Fitting a nanobody to an LpdD-like chaperone domain

An aspartate on a loop, followed by a proline and a serine, marks one edge of a site that stretches across the ends of two helices. The target is an LpdD-like chaperone-like domain-containing protein from Eubacteriales, possibly just one domain of it. Every structure and binding verdict here comes from computation, and none from measurement.

The target sequence: MKNFYIEEGEGKHKVFLWAVATGDGILVNILGGEKPHLGAVVVSLPRPGLADPSVTSCTTSVLPLPGHKDDEAARPVAELLAKVTGQPVSVAVGMHIHEAKKEDIDKLLHNTRVAADRLLKLLDIE

The starting nanobody: EVQLVESGGGVVQPGGSLRLSCVASRITDFPTPMAWYRQTPGNQRDWLATIYTRRNIRYADSVKGRFTVSRDNAKNTVYLQMNSLRPEDTALYYCRDALFDYWGQGTLVTVSS

Folding the sequences together gives this model.
Amino acid sequence: MKNFYIEEGEGKHKVFLWAVATGDGILVNILGGEKPHLGAVVVSLPRPGLADPSVTSCTTSVLPLPGHKDDEAARPVAELLAKVTGQPVSVAVGMHIHEAKKEDIDKLLHNTRVAADRLLKLLDIE
Amino acid sequence: EVQLVESGGGVVQPGGSLRLSCVASRITDFPTPMAWYRQTPGNQRDWLATIYTRRNIRYADSVKGRFTVSRDNAKNTVYLQMNSLRPEDTALYYCRDALFDYWGQGTLVTVSS
């Protein structure tokens, strides 16, 4: 079992990622913004095709908490990690900026994706 | 532009071994899942194996135990070690980037006396 911690971005757009890589699956927490919280939990399962097993789709389940759109940040990360590792992935996410503008949301999403890519690079070392 | 280049094909006797290589141009900072396929004339490509990160490898039942996949991420290269080759293994062998769906041009393996 291996633990990972990544920070990406600055100020109110800073994103924090914690991950635990197990023998079969990756547990990820992503927090950020001005009021970190629990906004959504996403689980993605890689689903190799029967006729073409290298064509991997994901079966993704989303548990959004009322009033939050954090699932929009979590789902792409969960699916990317599942496709690249071939393992089940959970992503719990909570990022909030008061009266966020589109630019703020885009920065959070960008920083989240960069953190996910950095996690994938670190996972390869192991 | 992404390119995948297979090499190492050739002619080998039954029971012999070959090692195929697939060199990929890198799009991302992390290794993508890579797969090996083979194709005989008139047939669809058959999946052989996929290598993910963290040494997670899946094999088709038909080659499990005879074929082994490995990778060298510093060289952006994936290998297919083929042992105990049979005439039925004669095919054009392809690598594929399974995340971005790119294919190589293939390398020919012929197993005959």
């Amino acid at each position: 079992m291996k633990n990972f911690y990544i920070e990406e971005g600055e100020g109110k757009h800073k994103v924090f990622l914690w991950a635990v890589a197990t023998g079969d699956g990756i547990l990820v927490n992503i927090l950020g913004g001005e009021k970190p919280h629990l906004g959504a939990v996403v689980v993605s399962l890689p689903r190799p095709g029967l006729a073409d097993p290298s064509v991997t789709s994901c079966t993704t389940s989303v548990l959004p908490l009322p009033g939050h759109k954090d699932d929009e940040a979590a789902r792409p990360v969960a699916e990317l990690l599942a496709k690249v590792t071939g393992q089940p992935v959970s992503v719990a996410v909570g990022m909030h900026i008061h009266e966020a503008k589109k630019e703020d949301i885009d920065k959070l999403l960008h920083n989240t994706r960069v953190a996910a890519d950095r996690l994938l690079k670190l996972l390869d070392i192991e | 532009e992404v390119q995948l280049v297979e090499s190492g094909g050739g002619v080998v006797q039954p029971g012999g071994s070959l090692r195929l290589s697939c060199v990929a141009s890198r799009i991302t900072d992390f290794p993508t899942p890579m797969a090996w396929y083979r194709q005989t004339p008139g047939n669809q490509r058959d999946w052989l194996a996929t290598i993910y990160t963290r040494r997670n490898i899946r094999y088709a039942d038909s080659v499990k135990g005879r074929f082994t996949v490995s990778r060298d991420n510093a060289k952006n290269t994936v290998y297919l070690q083929m042992n105990s080759l049979r005439p039925e293994d004669t095919a054009l062998y392809y690598c594929r980037d399974a995340l971005f769906d790119y294919w190589g041009q293939g390398t020919l393996v012929t197993v005959s006396s």

Numbering runs sequentially along each chain rather than by an antibody scheme. At the outset, the binder's CDR1 lies against target Val84 and the helix carrying Leu120 and Asp124, CDR2 covers target Thr85 to Gln87, and CDR3 and framework residues meet the target's Asp52 loop. Each step mutates the best binder so far, called the template, and is compared with it.

Is complex formation favoured or disfavoured by Tyr52Gln? Disfavoured, in the prediction. The CDR2 tyrosine packs against target Thr85 and Gly86. Glutamine hydrogen-bonds to target Thr56 and the backbone of Lys83 and Val84, but binder Arg54 loses its bonds to target Thr22 and Gln87. The new polar contacts apparently do not make up for those bonds and the ring.

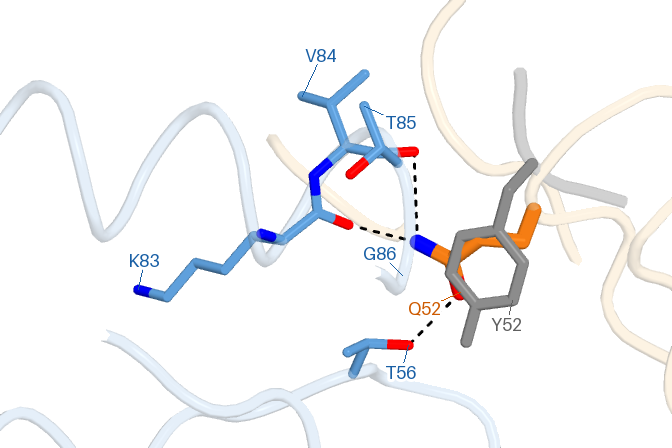
Tyr52Gln beside target Thr56 and Lys83 to Gly86, with the old side chain gray, the new one orange and target residues blue. In every panel, a dashed line is a polar contact in that particular model; a bond that most other predictions lack is treated as absent in the text.

How is the predicted favourability of binding affected by Arg54Gln/Arg96Gln/Leu99Pro? It drops sharply, and the binder cannot be placed reliably. In the template, Arg54 bonds to target Thr22 and Gln87, while CDR3's Arg96 forms a salt bridge with target Asp52 and Leu99 rests on target Lys83 and Val84. Neutral glutamine cannot make that bridge, and proline restricts the backbone, so several causes are plausible.

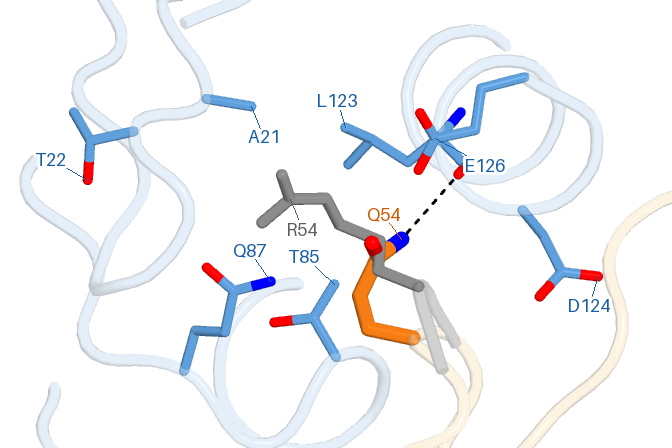
Arg54Gln with target Thr22, Gln87, Leu123 and Glu126.

Is Tyr52Asn/Arg54Met/Asn56Arg likely to strengthen binding? No, it probably weakens it greatly, leaving no dependable model of the complex. CDR2 gives up its ring, its Arg54 hydrogen-bond donors and the asparagine that bonds to the backbone of target Thr85 and Gly86.

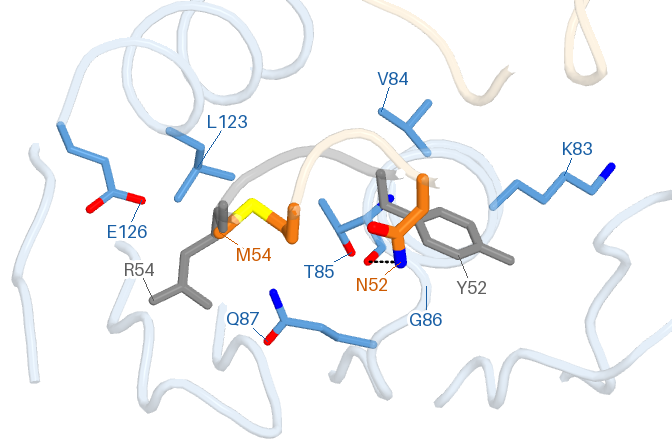
Arg54Met and Tyr52Asn near target Lys83 to Gln87.

Is complex formation favoured or disfavoured by Arg96Lys? It is predicted to be favoured, and this becomes the template. Lysine keeps both the salt bridge to target Asp52 and the hydrogen bond to Ser54. Binder Tyr52 gains packing on target Val84, while binder Tyr37 stops packing on target Asp52. A slimmer cation may fit better, though the contacts barely distinguish the two.

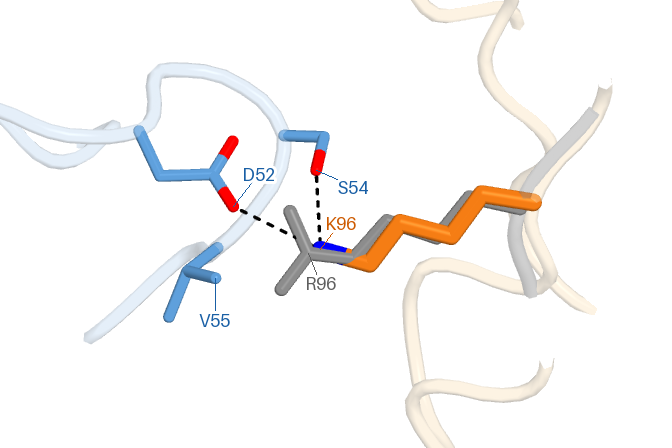
Arg96Lys facing target Asp52, Ser54 and Val55.

How does Asp29Trp/Pro33Val/Thr53Ile affect the computed favourability of binding? It goes up, and all three mutations enter the template. CDR1's Asp29 only grazes target Lys121, whereas tryptophan lies across Leu120, Lys121 and Asp124 and hydrogen-bonds to the last. Val33 touches target Val84 as proline did. In CDR2, Ile53 keeps the backbone bond to that valine and packs on target Val84, Thr85 and Asp124.

Binder Phe30 leaves the interface, and binder Arg54 gains a salt bridge to target Glu126. Better nonpolar coverage of the helices may explain the gain, but no single mutation can be credited.

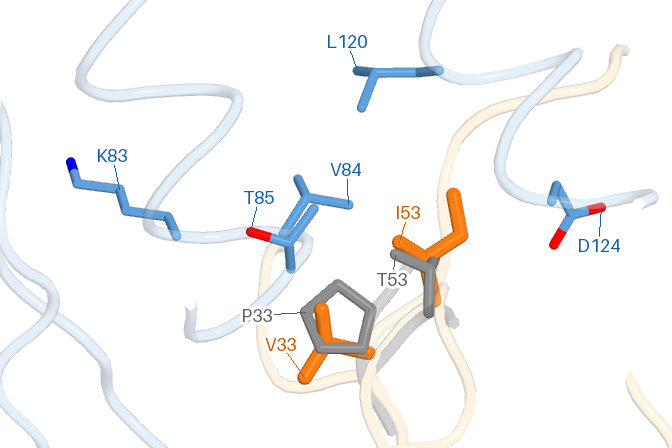
Thr53Ile and Pro33Val around target Val84, Thr85, Leu120 and Asp124.

Is Lys96Arg/Ala98Val/Phe100Gly likely to strengthen binding? No, it probably weakens it. In CDR3, arginine keeps lysine's contacts, valine extends alanine's packing from target Ser54 to Val55, and position 100 has no lasting contact either way. The visible losses are in CDR1, where Trp29 lets go of target Leu120 and Lys121 and loses its bond to Asp124.

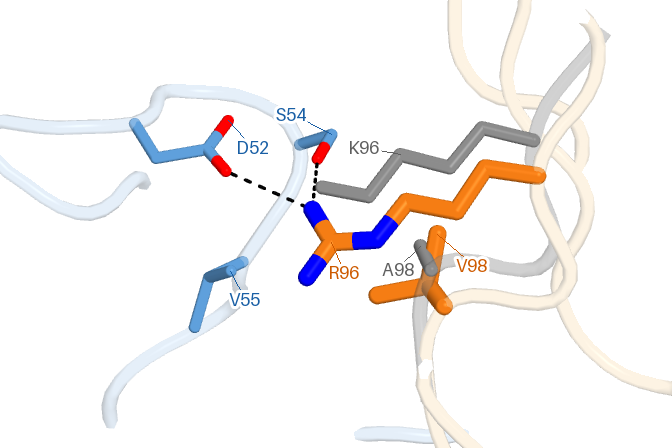
Lys96Arg and Ala98Val beside target Asp52, Ser54 and Val55.

Is complex formation favoured or disfavoured by Met34Val/Lys96Arg/Ala98Val? Strongly disfavoured, as modelled. Position 34 in CDR1 stays off the target, and Val98 touches only target Ser54. Arg96 retains the salt bridge but not the bond to that serine, and binder Trp29 again loses its bond to target Asp124. These modest changes hardly explain so large a fall.

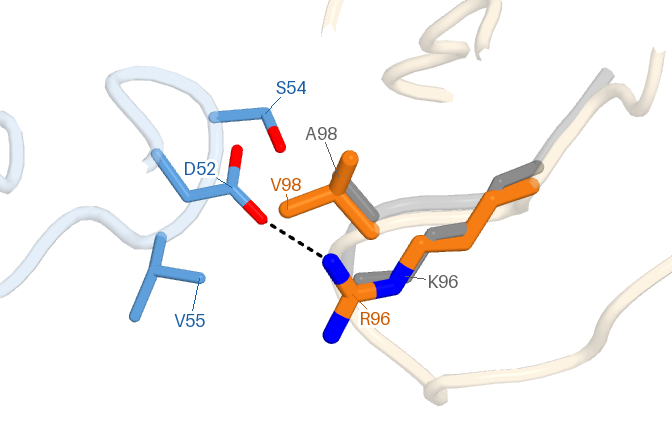
Lys96Arg and Ala98Val with target Asp52, Ser54 and Val55.

How is the predicted favourability of binding affected by Ala98Val alone? It falls steeply, with no trustworthy placement of the binder. Alanine sits against target Ser54, and a branched side chain may be awkward there in this template. Yet the preceding variants hold valine and still dock, so simple crowding is an incomplete explanation.

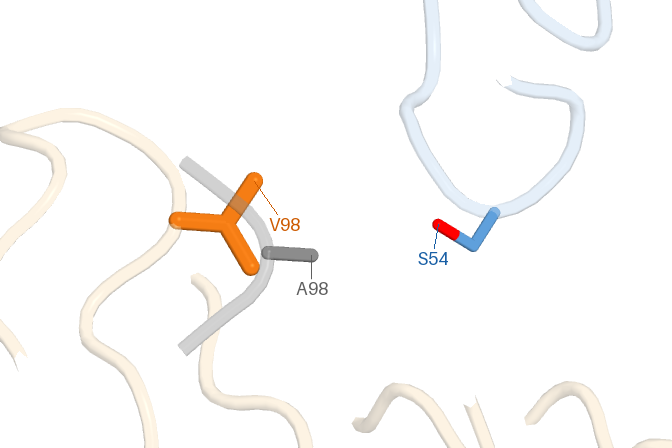
Ala98Val next to target Ser54.

Is Tyr52Leu/Ile53Gly/Arg55Asn likely to strengthen binding? No, it probably weakens it severely, and the binding geometry becomes uncertain. Leucine lacks the hydroxyl with which the template's tyrosine bonds to target Thr56, and glycine has no side chain to cover target Val84 and Thr85. Asparagine may be too short to replace Arg55's bonds to the backbone of target Asp124 and Glu126.

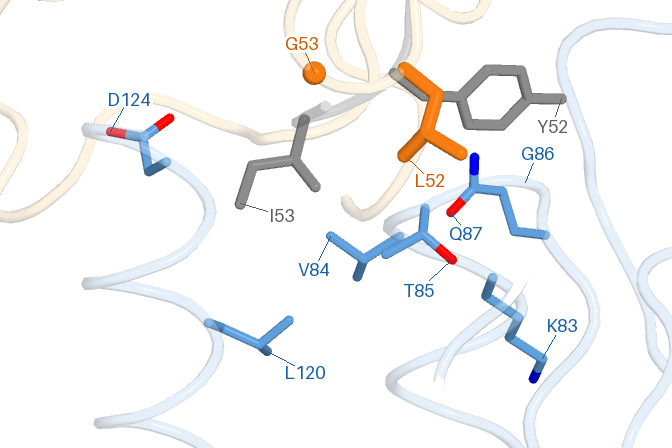
Tyr52Leu and Ile53Gly, laid onto the template's pose, near target Val84, Thr85 and Asp124.

Is complex formation favoured or disfavoured by Tyr52Leu/Arg54Asn/Arg58Lys? Heavily disfavoured in the calculation, which settles on no clear arrangement. Besides the tyrosine, this removes the charge pairing Arg54 with target Glu126. It also alters CDR2's Arg58, which lies on target Pro48 and bonds to the backbone of Pro53. Keeping a positive charge at 58 does not rescue the combination.

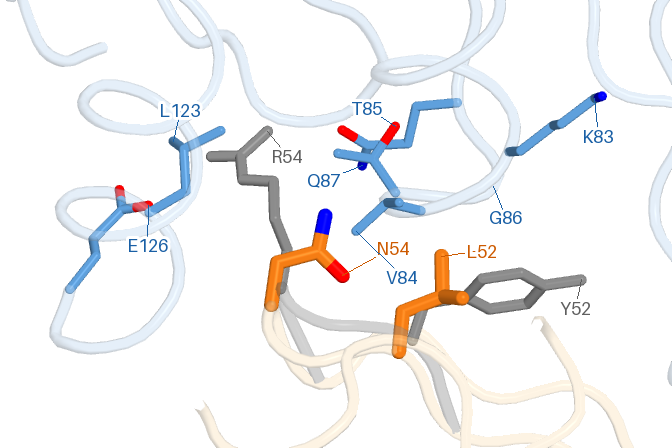
Arg54Asn and Tyr52Leu, superimposed on the template's pose, with target Lys83 to Gln87 and Glu126.

How does Arg54Ala/Arg55Asn/Arg58Ser affect the expected favourability of binding? It goes far down. The complex can still be modelled, which shows what disappears: Ala54 merely brushes target Gln87 and Leu123, Asn55 scarcely reaches target Glu126, and Ser58 makes no lasting contact. The arginines' length and hydrogen-bond donors seem to matter, at least collectively.

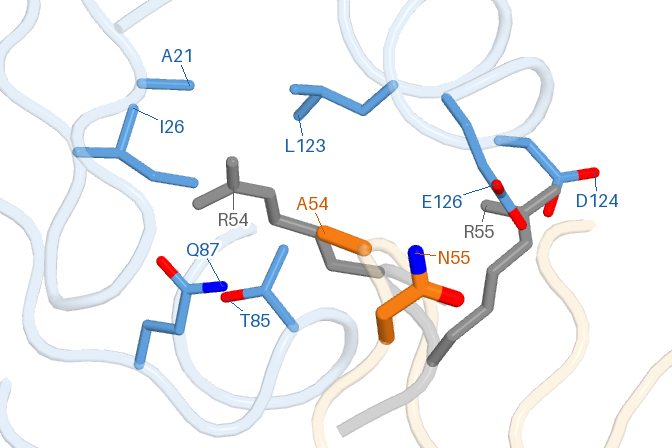
Arg54Ala and Arg55Asn beside target Gln87, Leu123, Asp124 and Glu126.

Is Arg55Ala/Arg58Ile/Ala98Asn likely to strengthen binding? No, a major weakening is predicted, without a reliable docked structure. Neither alanine nor isoleucine can make the arginines' side-chain bonds to target backbone, and asparagine brings a larger, polar group up against target Ser54. Any of these could contribute.

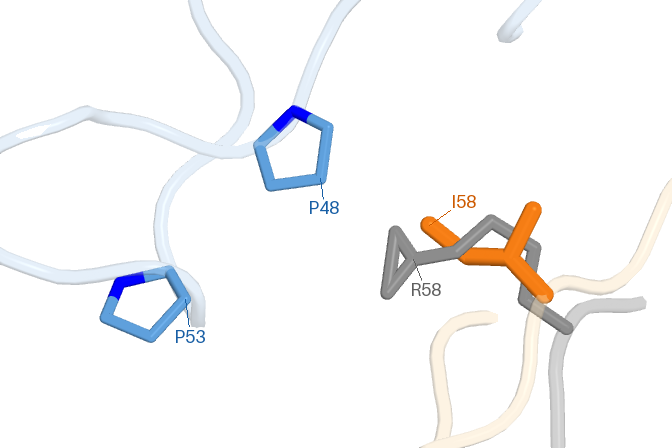
Arg58Ile near target Pro48 and Pro53.

Is complex formation favoured or disfavoured by Trp29Asp/Tyr52Trp/Arg58Trp? It is predicted to be greatly disfavoured, and the binder's position is unresolved. Aspartate removes the ring covering target Leu120 and Lys121 and puts negative charge near target Asp124. The new tryptophans add bulk to CDR2, perhaps more than it can accommodate.

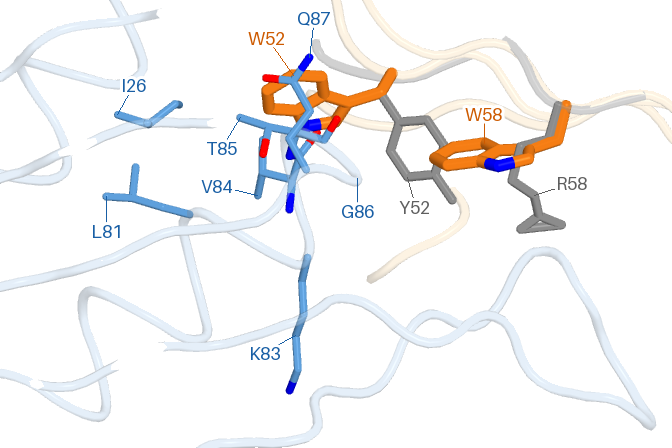
Tyr52Trp and Arg58Trp, overlaid on the template's pose, with target Ile26, Leu81 and Lys83 to Gln87.

How is the computed favourability of binding affected by Phe100Gly? It declines sharply. Neither residue holds a steady contact with the target, yet binder Leu99 leaves target Val84, binder Arg54 stops packing on target Thr85, and binder Trp29 loses its bond to target Asp124. The phenylalanine may support CDR3's shape from within. The milder loss when this mutation accompanies Lys96Arg/Ala98Val suggests that the effects do not simply add.

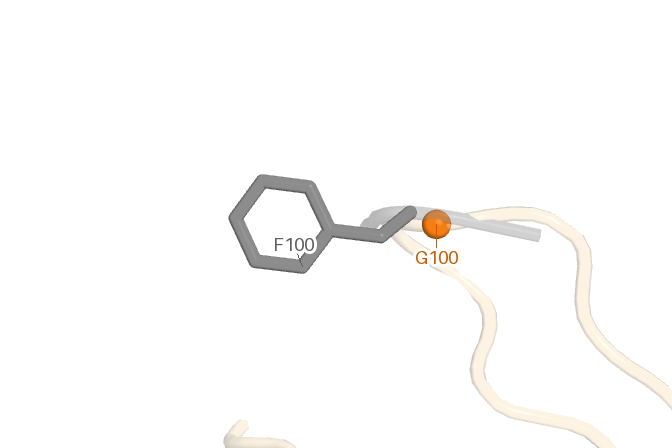
Phe100Gly, with no target residue close enough to draw.

Is Tyr52Trp/Ile53Tyr/Ala98Leu likely to strengthen binding? No, it probably weakens it a great deal, and no convincing complex emerges. All three positions already touch the target, 52 and 53 around its Val84 and Thr85, and 98 at its Ser54. Enlarging them together may prevent a close fit.

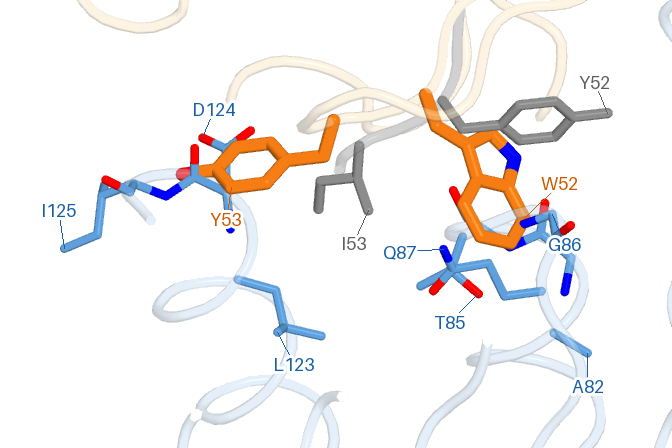
Tyr52Trp and Ile53Tyr, placed in the template's pose, near target Val84, Thr85, Leu123 and Asp124.

Is complex formation favoured or disfavoured by Phe30Arg/Ile57Ala/Ala98Val? Favoured, by prediction, and the trio joins the template. Positions 30 in CDR1 and 57 in CDR2 make no sustained contact before or after, while Val98 packs on target Ser54 and now Val55. Binder Thr50 gains a bond to the backbone of target Ser54, and binder Tyr52 adds packing on target Thr56. Binder Lys96 loses its bond to the serine, and binder Leu99 leaves target Val84.

Since valine alone fares so badly, one or both companion mutations presumably change how it is accommodated. The contacts do not reveal how.

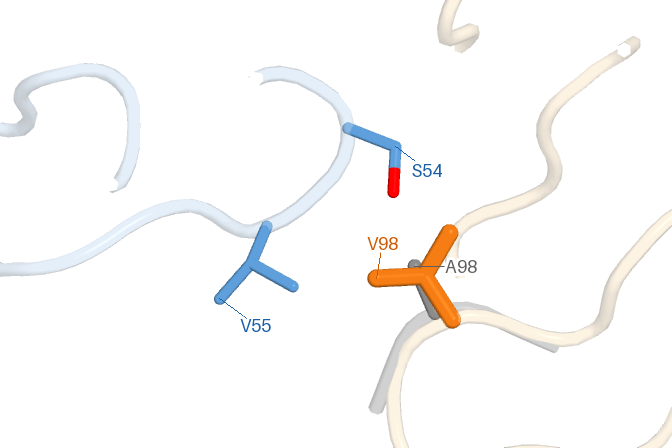
Ala98Val against target Ser54 and Val55.

How does Tyr52Trp/Arg55Ser/Val98Tyr affect the predicted favourability of binding? It plunges, and the model loses any definite binding mode. Tryptophan lacks the hydroxyl that bonds to target Thr56, serine probably cannot reach the backbone of target Asp124 and Glu126, and tyrosine may crowd target Ser54 and Val55. The template stays.

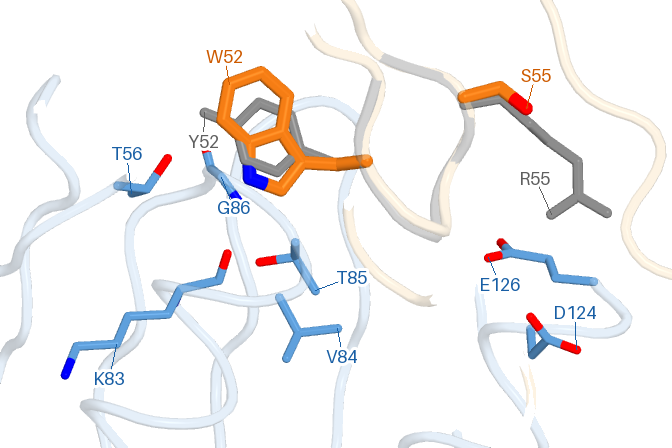
Tyr52Trp and Arg55Ser, mapped onto the template's pose, with target Thr56, Lys83 to Gly86, Asp124 and Glu126.

The best design carries Asp29Trp/Phe30Arg/Pro33Val/Thr53Ile/Ile57Ala/Arg96Lys/Ala98Val. It is predicted to bind far better than the starting nanobody, with a confidently modelled interface.

Its sequence: EVQLVESGGGVVQPGGSLRLSCVASRITWRPTVMAWYRQTPGNQRDWLATIYIRRNARYADSVKGRFTVSRDNAKNTVYLQMNSLRPEDTALYYCKDVLFDYWGQGTLVTVSS

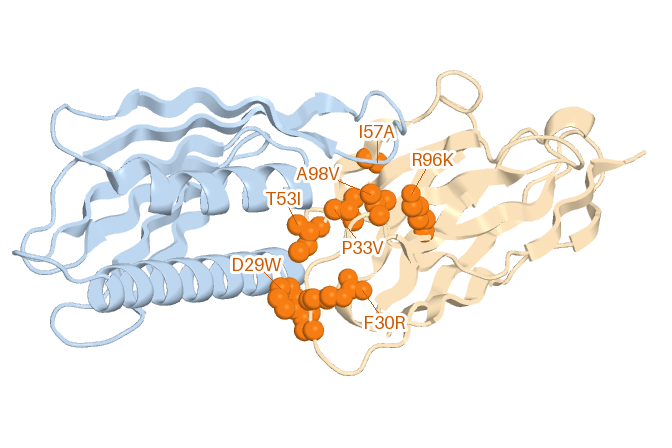
The final complex, target pale blue and binder pale orange, with side chains that differ from the start as orange spheres.

On the target's helices, the predictions favour nonpolar coverage: binder Trp29 over target Leu120, Lys121 and Asp124, and binder Pro31, Val33 and Ile53 around target Val84. In CDR2 they favour Tyr52, whose ring covers target Val84 to Gly86 and whose hydroxyl can reach target Thr56. They also favour long arginines at binder positions 54, 55 and 58, the first two engaging the region around target Glu126 and the third target Pro48 and Pro53. Much of this evidence comes from combined mutations.

At the target's Asp52 loop, the predictions favour a positive charge at binder position 96, with lysine ahead of arginine, alongside framework Tyr37 and Trp47. Binder position 98 appears to suit a small side chain, with valine succeeding only alongside Arg30 and Ala57. They argue against replacing Tyr52, shortening the CDR2 arginines together, adding bulk at several close contacts at once, or cutting Phe100 down to glycine just because it does not touch the target.